Sequence changes in a minibinder against a peroxiredoxin-family protein

The target is an alkyl hydroperoxide reductase subunit C/thiol specific antioxidant domain-containing protein from a Calditrichota bacterium, possibly a single domain of it. The binder is a 65-residue minibinder. The structures described here are computed models, and every statement about binding rests on a predicted score for the interface; nothing has been measured.

Target sequence: MTRQFTLIFTILLGFLPLFSQSNSDSSATALIEFEMKDQFNREYTHESWGDSIIVVFGSDRDGSEFNRIWGEAIQDSLKNEPGFDKVRYVAVADLRGVPFFLKGLVKGFFPKENRKLWILLDWKGRFAEDYHFVKGKSNILIFNRQQQLMRHFAVTEMNPEQLPEILATLRSQLKDKLGKDKG

Starting design: RDLSALRRALQRLQDSGVDNEDDPEIISLFRDNRITADDFLGWEEADNEYTIYFKDGQKIIVKVR

Backbone model:
Amino acid sequence: MTRQFTLIFTILLGFLPLFSQSNSDSSATALIEFEMKDQFNREYTHESWGDSIIVVFGSDRDGSEFNRIWGEAIQDSLKNEPGFDKVRYVAVADLRGVPFFLKGLVKGFFPKENRKLWILLDWKGRFAEDYHFVKGKSNILIFNRQQQLMRHFAVTEMNPEQLPEILATLRSQLKDKLGKDKG
Amino acid sequence: RDLSALRRALQRLQDSGVDNEDDPEIISLFRDNRITADDFLGWEEADNEYTIYFKDGQKIIVKVR
Repeated sequence: MTRQFTLIFTILLGFLPLFSQSNSDSSATALIEFEMKDQFNREYTHESWGDSIIVVFGSDRDGSEFNRIWGEAIQDSLKNEPGFDKVRYVAVADLRGVPFFLKGLVKGFFPKENRKLWILLDWKGRFAEDYHFVKGKSNILIFNRQQQLMRHFAVTEMNPEQLPEILATLRSQLKDKLGKDKG
Repeated sequence: RDLSALRRALQRLQDSGVDNEDDPEIISLFRDNRITADDFLGWEEADNEYTIYFKDGQKIIVKVR
């Protein structure tokens, strides 16, 4: 482990407020229009996602520690499934409150050679707000090939109850004939 | 490592209202002070102040005006 995560966030506002609330009134059912850059300053929009099945790992800093274990578990579970190549994994980092003069340093916390994983930097928090990211958690959003939001999971440590639900959602989309494309 | 010149420069940038992360002054400022992401531990915001923490135990406070 090259990072020491537990001490860096001791007195962050991300510790509050309480996040036990469910998203009972989510308004976004489709991919919103967005414009975000990755850590290499490459620009992405909603059109960049095409007809892929998209798994978003959305988090603030406190939630980001959970993204890897869930991402690895999902990928390991699906890597031998037909159509696995149609699944794209996208991280969306909720970076609200980072002062502008620190953005360059904060980009350094992200992988320097990750050309296959899109890591989108949400400096203004627009994506995080529109999809109601639960603070302190990994927000797993599953979009189908028509850019419709199928499920939103808010997770922390690996648990045996939520992983099967995530996999069932993804497996159903891998088998969906409506998601098959000619291109 | 003496970070007082860096603190003053960051305070001037904060006071100026510049919020362009691609500003050449910001890029040069960290480079000229030999600060990279590897030196950076984190930050917090409270009481109209940014506190910037470095891995060597030093910190910088920049006031929000």

The binder sits over a largely nonpolar stretch of the target running from G97 to F109, much of it helical, with lysines K103 and K107 set among the greasy residues. In the starting design, helix 1 of the binder places L10 and Q14 against target F101 and L13 against target F100. In helix 2, I26 touches both of these phenylalanines and F30 meets target L105. The binder's F40 and W43 cover the region around target L102, V106 and F109, while Y50, I52 and V62 add contacts from the strands. Two polar links complete the picture: binder E21 forms a salt bridge with target K103, and the backbone of binder L41 hydrogen-bonds to target R61.

Each variant below is compared with the best design so far, which at the outset is the starting design.

1. When Q14→L is introduced into the best design so far, binding to the target is predicted to improve. Position 14 lies in helix 1, where the glutamine rests on target F101. The leucine touches both F100 and F101, although L13 and D19 of the binder give up their own contacts with F100. A plausible reason is that a nonpolar side chain suits two phenylalanines better than a polar amide does. The swap is carried forward, and L14 belongs to the best design from here on.

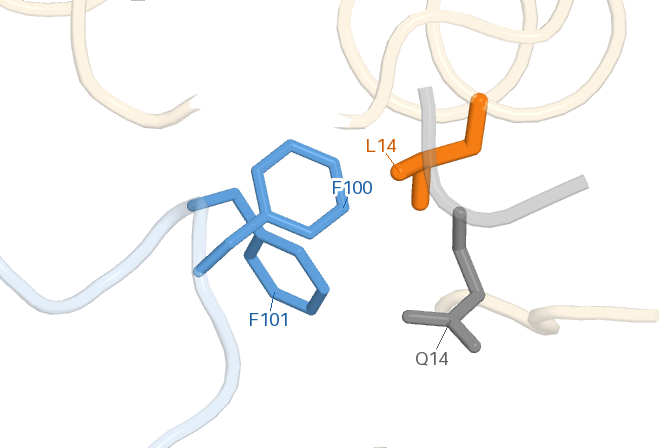
Close-up of Q14→L, with the old side chain in gray, the new one in orange and target residues F100 and F101 in blue. In every panel, a dashed line is a polar contact in that particular model; the text follows the consensus of the predictions, so the two can differ.

2. The swap I26→V, in helix 2, is probably a neutral change, according to the prediction. The isoleucine lies against target F100 and F101, and the shorter valine does the same. The one recorded loss is elsewhere, where binder V62 no longer reaches F101. Both side chains are nonpolar and branched, which probably explains why so little changes. The best design so far keeps I26.

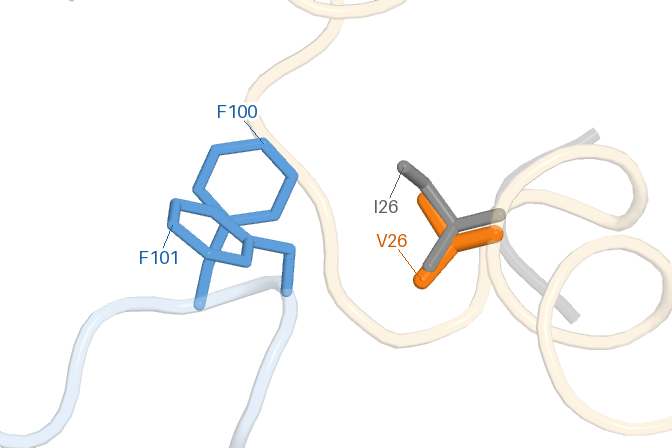
Close-up of I26→V beside target residues F100 and F101.

3. The N20→Q/F30→E variant is predicted to lose a great deal of affinity for the target. N20, in a loop of the binder, makes only marginal contact with target F100, whereas F30, in helix 2, sits against target L105. In the variant, neither new side chain is placed with any confidence. Glutamate carries a charge that a leucine cannot satisfy, so F30→E may well contribute, but the two swaps were made together and their effects cannot be separated. Neither is kept.

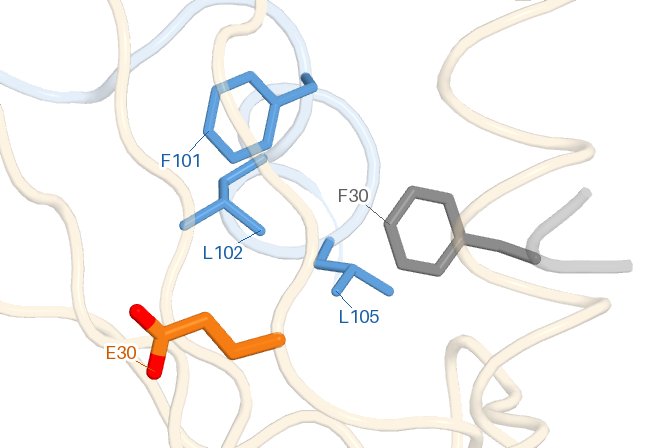
Close-up of F30→E, with the variant laid onto the earlier design's pose and target residues F101, L102 and L105 shown.

4. Predicted affinity of the binder for the target following F40→E/L41→W, with the best design so far as reference, decreases strongly. F40, in a loop, covers target L102, L105 and F109; the glutamate that replaces it holds no lasting contact. Next to it, L41 loses its backbone hydrogen bond to target R61, while the new tryptophan lies against L102, L105 and V106. Those added contacts evidently do not compensate in the prediction. A charged group in a nonpolar patch is a likely part of the cost, though the pair cannot be divided. The design reverts to F40 and L41.

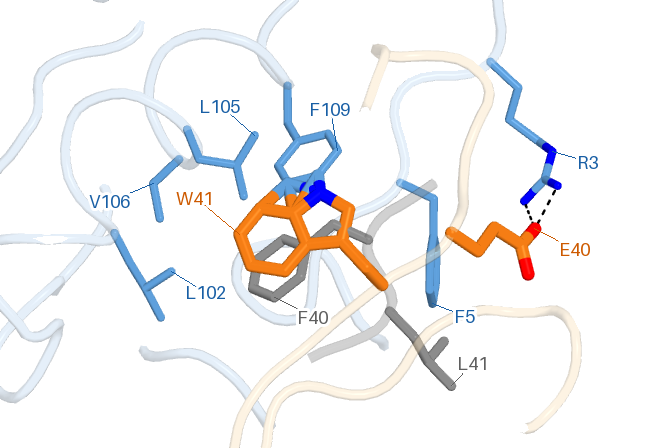
Close-up of L41→W and F40→E, with the old binder laid onto the new pose and target residues R3, F5, L102, L105, V106 and F109 shown.

5. The variant carrying I52→Q is expected to associate with the target less readily than the best design so far. Position 52 lies in strand 2 of the binder, and both the isoleucine and the glutamine rest on target L102. The contact therefore survives in name, but a polar amide is probably a poorer partner for leucine than an aliphatic chain. The backbone hydrogen bond from binder L41 to target R61 also disappears. I52 is retained.

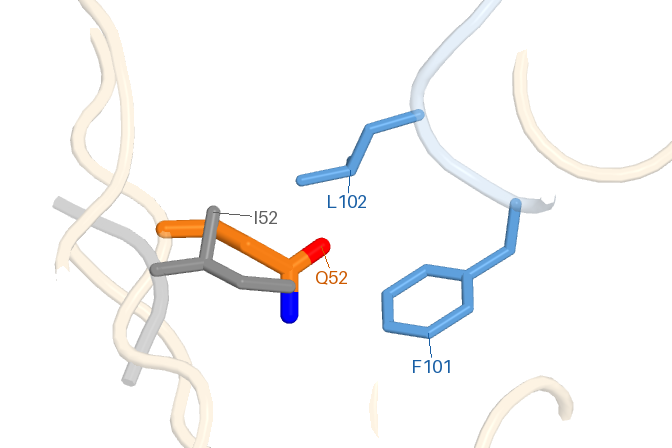
Close-up of I52→Q beside target residues F101 and L102.

6. The paired swap L14→Y/W43→H is predicted to weaken binding to the target severely. L14 spans target F100 and F101 from helix 1, and W43, in strand 1, covers target G97, V98, P99 and L102. The model places neither the tyrosine nor the histidine with confidence, so both sets of contacts are in doubt. Histidine is smaller and more polar than tryptophan, which may leave this nonpolar surface poorly covered. How much each swap contributes is unknown, and both are dropped.

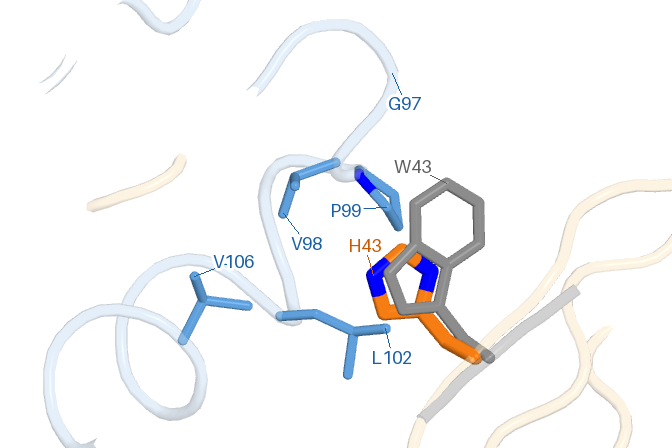
Close-up of W43→H, with the variant laid onto the earlier design's pose and target residues G97, V98, P99, L102 and V106 shown.

7. When L14→W is introduced into the best design so far, predicted binding to the target declines sharply. This time position 14 changes alone. The tryptophan still meets target F100 and F101, just as the leucine does, but the whole binder settles differently on the target. Binder I35 leaves target L105, and the backbone bond from L41 to target R61 is lost. The likely difficulty is size: the larger ring system may fit only if the binder moves. L14 stays.

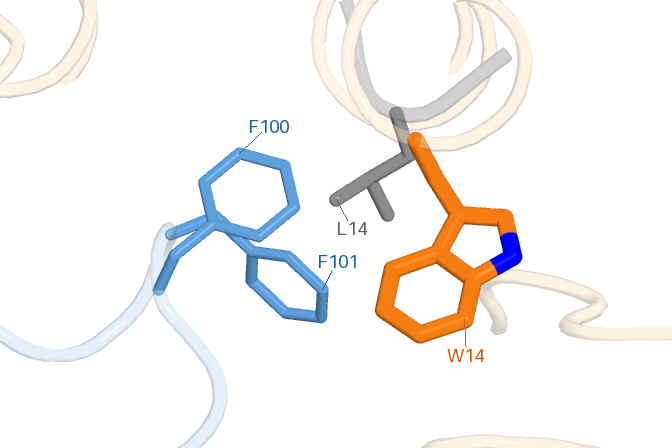
Close-up of L14→W, with the old binder laid onto the new pose and target residues F100 and F101 shown.

8. The double swap E21→R/L41→H is probably a worse one for the binder, by the same prediction. E21, in a loop, lies against target K103, and L41 offers its backbone to target R61. The arginine has only a marginal contact with F100, and the histidine has no stable partner. Contacts from binder I35 to L105 and from binder F40 to L102 vanish as well. Arginine brings a positive charge towards a lysine of the same sign, a probable handicap, though L41→H may share the blame. The best design so far is unchanged.

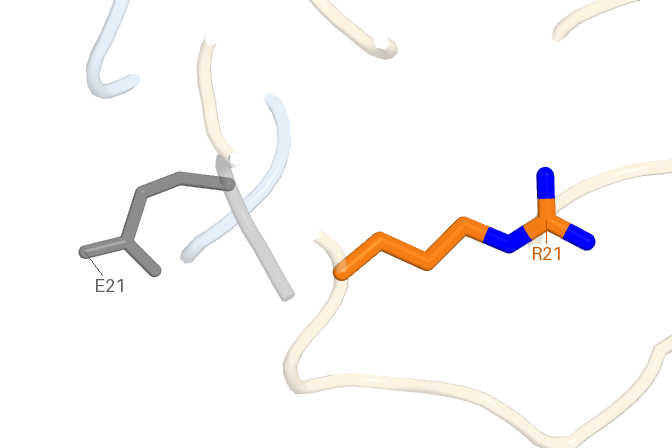
Close-up of E21→R, with the old binder laid onto the new pose and no target residue close enough to be drawn.

9. The E21→W/A37→L variant is predicted to lose much of its affinity for the target. On paper it gains contacts: W21 reaches target K103, G104 and K107 and makes a backbone-to-backbone hydrogen bond with G104, while the side chain of binder W43 hydrogen-bonds to the backbone of target G97. Against this, L37 keeps the contact with target F109 that A37 had but not the one with G108, and binder I26, I35 and F40 each lose a contact. The binder also shifts on the target. Two larger side chains may disturb the fit, but the contacts alone do not explain so large a drop. Neither swap is adopted.

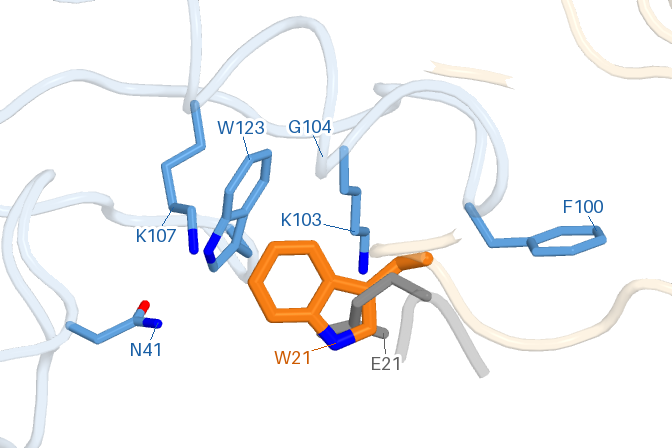
Close-up of E21→W with target residues N41, F100, K103, G104, K107 and W123 shown.

10. Predicted affinity of the binder for the target following I26→K/I52→P, with the best design so far as reference, falls heavily. I26 normally touches target F100 and F101, and I52 rests on target L102; neither replacement finds a steady contact. The binder moves, and new contacts form elsewhere, among them a salt bridge between binder D22 and target K107. A charged lysine is probably ill suited to a position facing two phenylalanines. The share due to the proline cannot be isolated, and both isoleucines are restored.

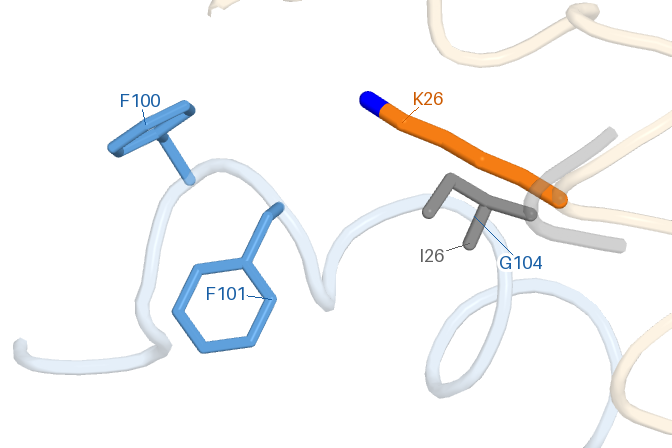
Close-up of I26→K, with the old binder laid onto the new pose and target residues F100, F101 and G104 shown.

11. The variant bearing E21→D/W43→F is expected to associate with the target as readily as the best design so far. The aspartate keeps the contact with target K103 and adds a salt bridge with target K107. The phenylalanine meets the same four target residues as the tryptophan: G97, V98, P99 and L102. Both swaps preserve the character of the side chain, one acidic and the other aromatic, which probably accounts for the steady result. With no predicted gain, E21 and W43 remain.

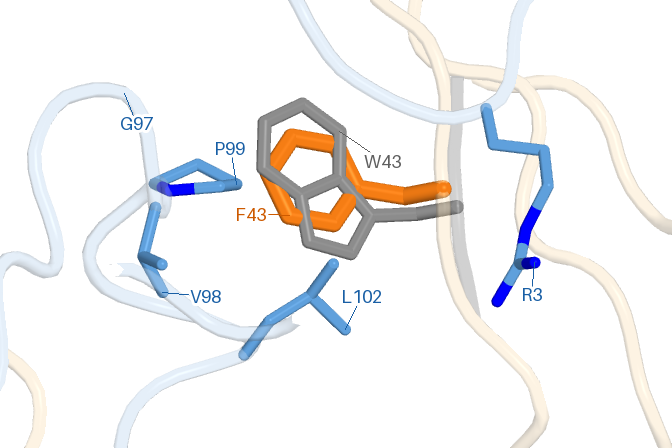
Close-up of W43→F with target residues R3, G97, V98, P99 and L102 shown.

12. The swap I52→S is predicted to weaken binding to the target. The serine still touches target L102 from strand 2, and binder F54 even gains a contact with target L105. Serine, however, is small and polar, and probably offers leucine much less nonpolar surface than isoleucine does. I52 stays in the best design so far.

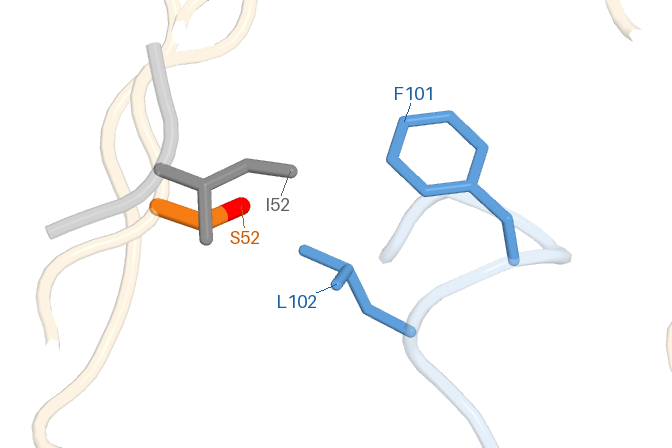
Close-up of I52→S beside target residues F101 and L102.

13. When N20→V/V62→W is introduced into the best design so far, predicted binding to the target drops markedly. V20 brushes target F100 no more firmly than N20 does, and at position 62, in strand 3, the tryptophan keeps the valine's contact with target F101. Binder D22 even gains a salt bridge with target K107. Nothing in these contacts explains the size of the loss, nor does the pair show which swap is responsible. Both are set aside.

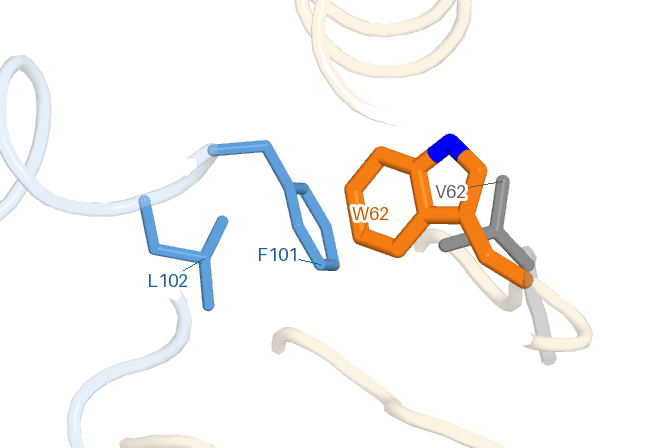
Close-up of V62→W beside target residues F101 and L102.

14. The swap N20→M is probably a change for the worse, as predicted. The methionine, like the asparagine, makes only slight contact with target F100. Elsewhere the changes are mixed: binder D22 gains a salt bridge with target K107 and I52 gains a contact with F101, while I26 loses F100. The contacts do not account for the decline. N20 is kept.

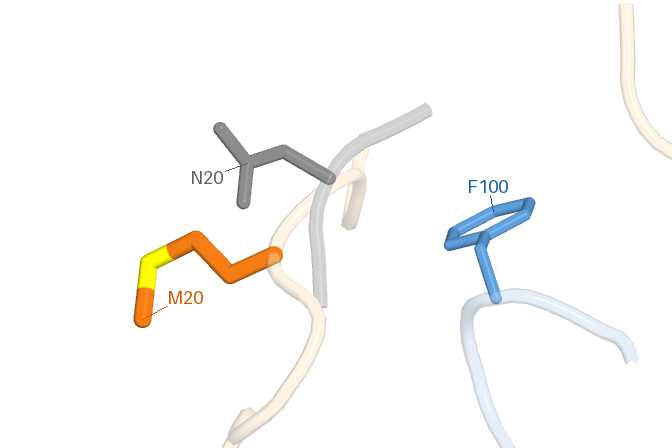
Close-up of N20→M beside target residue F100.

15. The F30→L/K55→V variant is predicted to gain affinity for the target. In helix 2, L30 keeps the phenylalanine's contact with target L105 and adds G108. Position 55, in strand 2, has no steady target contact before or after. The binder shifts: L10 now also reaches target L102, L13 meets F101 and D19 meets F100, while I26 leaves both phenylalanines and I35 leaves L105. Leucine's nonpolar character suits L105, but the swaps were made together and the gain cannot be assigned to either. Both are carried forward, and this variant becomes the best design so far.

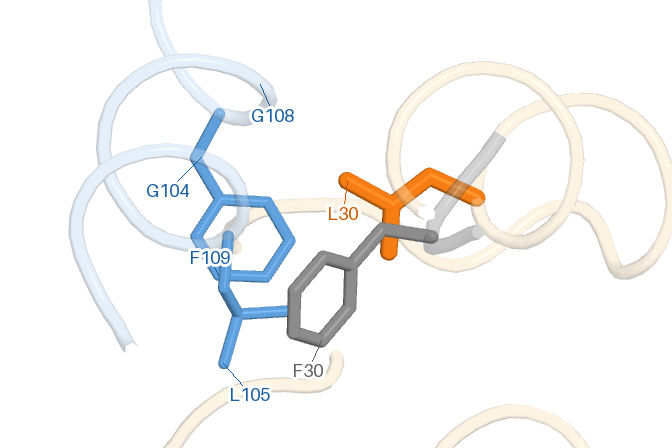
Close-up of F30→L, with the old binder laid onto the new pose and target residues G104, L105, G108 and F109 shown.

16. Predicted affinity of the binder for the target following D22→Y/I26→L, with the best design so far as reference, decreases greatly. In the shifted pose, the loop residue D22 hydrogen-bonds to target N41 and forms a salt bridge with target K107. The tyrosine retains only a slight contact with N41. L26 keeps I26's contact with target G104 and adds L105. Loss of the negative charge beside K107 is a likely contributor, although I26→L is not excluded. Neither swap is retained.

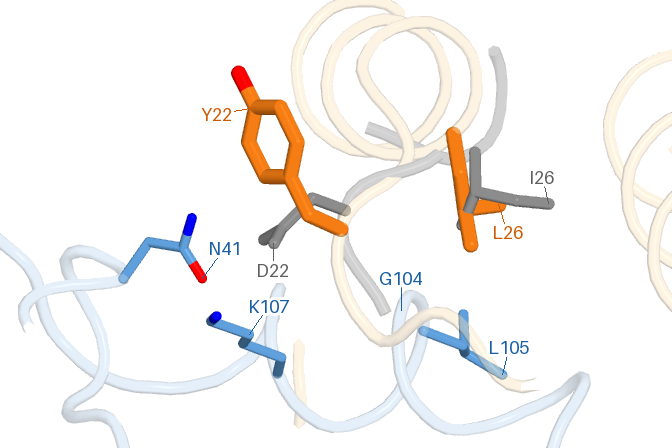
Close-up of I26→L and D22→Y with target residues N41, G104, L105 and K107 shown.

17. The variant with L10→Y/L14→I is expected to associate with the target far less readily than the best design so far. Y10 meets the same target residues as L10, namely F101 and L102. I14 keeps F101 but loses F100, and binder F40 gains L105. The lost contact at position 14 may matter, yet it seems small beside the predicted effect, and the two swaps cannot be told apart. L10 and L14 both stay.

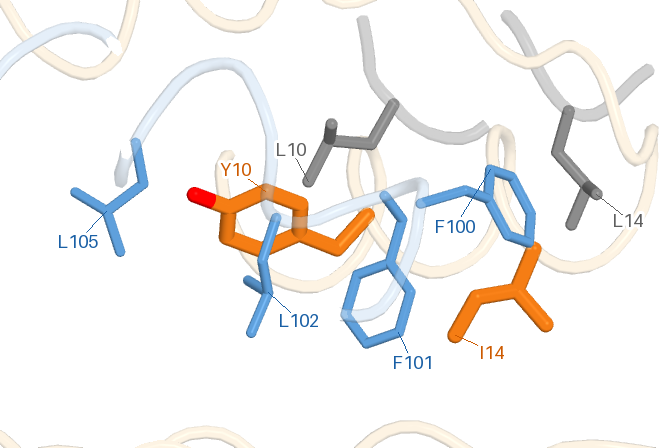
Close-up of L10→Y and L14→I with target residues F100, F101, L102 and L105 shown.

The overall best is therefore the design from variant 15, which differs from the starting design by Q14→L, F30→L and K55→V and is predicted to bind better than it.

Final design: RDLSALRRALQRLLDSGVDNEDDPEIISLLRDNRITADDFLGWEEADNEYTIYFVDGQKIIVKVR

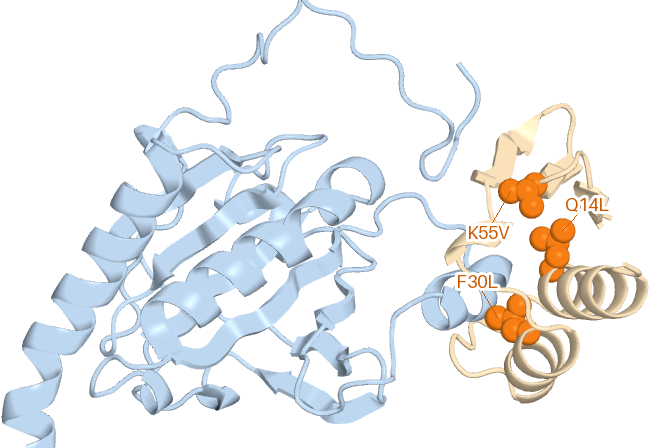
The whole final complex, with the target in pale blue, the binder in pale orange and the side chains that differ from the start as orange spheres.

What this target wants from a binder, as far as the predictions go, is a nonpolar face with acidic residues at its edge. In helix 1, L10, L13 and L14 lie along target F100, F101 and L102. Leucine is the favored choice at position 14: it is predicted to be better than glutamine, and tryptophan there is strongly disfavored. Tyrosine and isoleucine at 14 appear only in failing pairs, so the case against them is weaker.

On the strands, position 52 calls for an aliphatic side chain against target L102, since glutamine and serine each lower predicted binding on their own. Position 43 favors a large aromatic residue over target V98, P99 and L102; phenylalanine seems to serve as well as tryptophan, although it was tested alongside E21→D. In helix 2, position 26 tolerates valine in place of isoleucine. At position 30 leucine appears in a predicted improvement and glutamate in a heavy loss, both in company with other swaps.

Near target K103 and K107, the predictions favor acidic residues at binder positions 21 and 22, with aspartate apparently acceptable at 21. They are no guarantee, because the salt bridge from D22 to K107 also appears in several weaker variants. N20 is best left alone: methionine is disfavored there, for reasons the contacts do not reveal.

The things to avoid are charged or polar side chains facing the phenylalanines and leucines, and bulky replacements that may unsettle the binder's position. Counting contacts is not enough, since some variants keep or gain them and are still predicted to bind worse.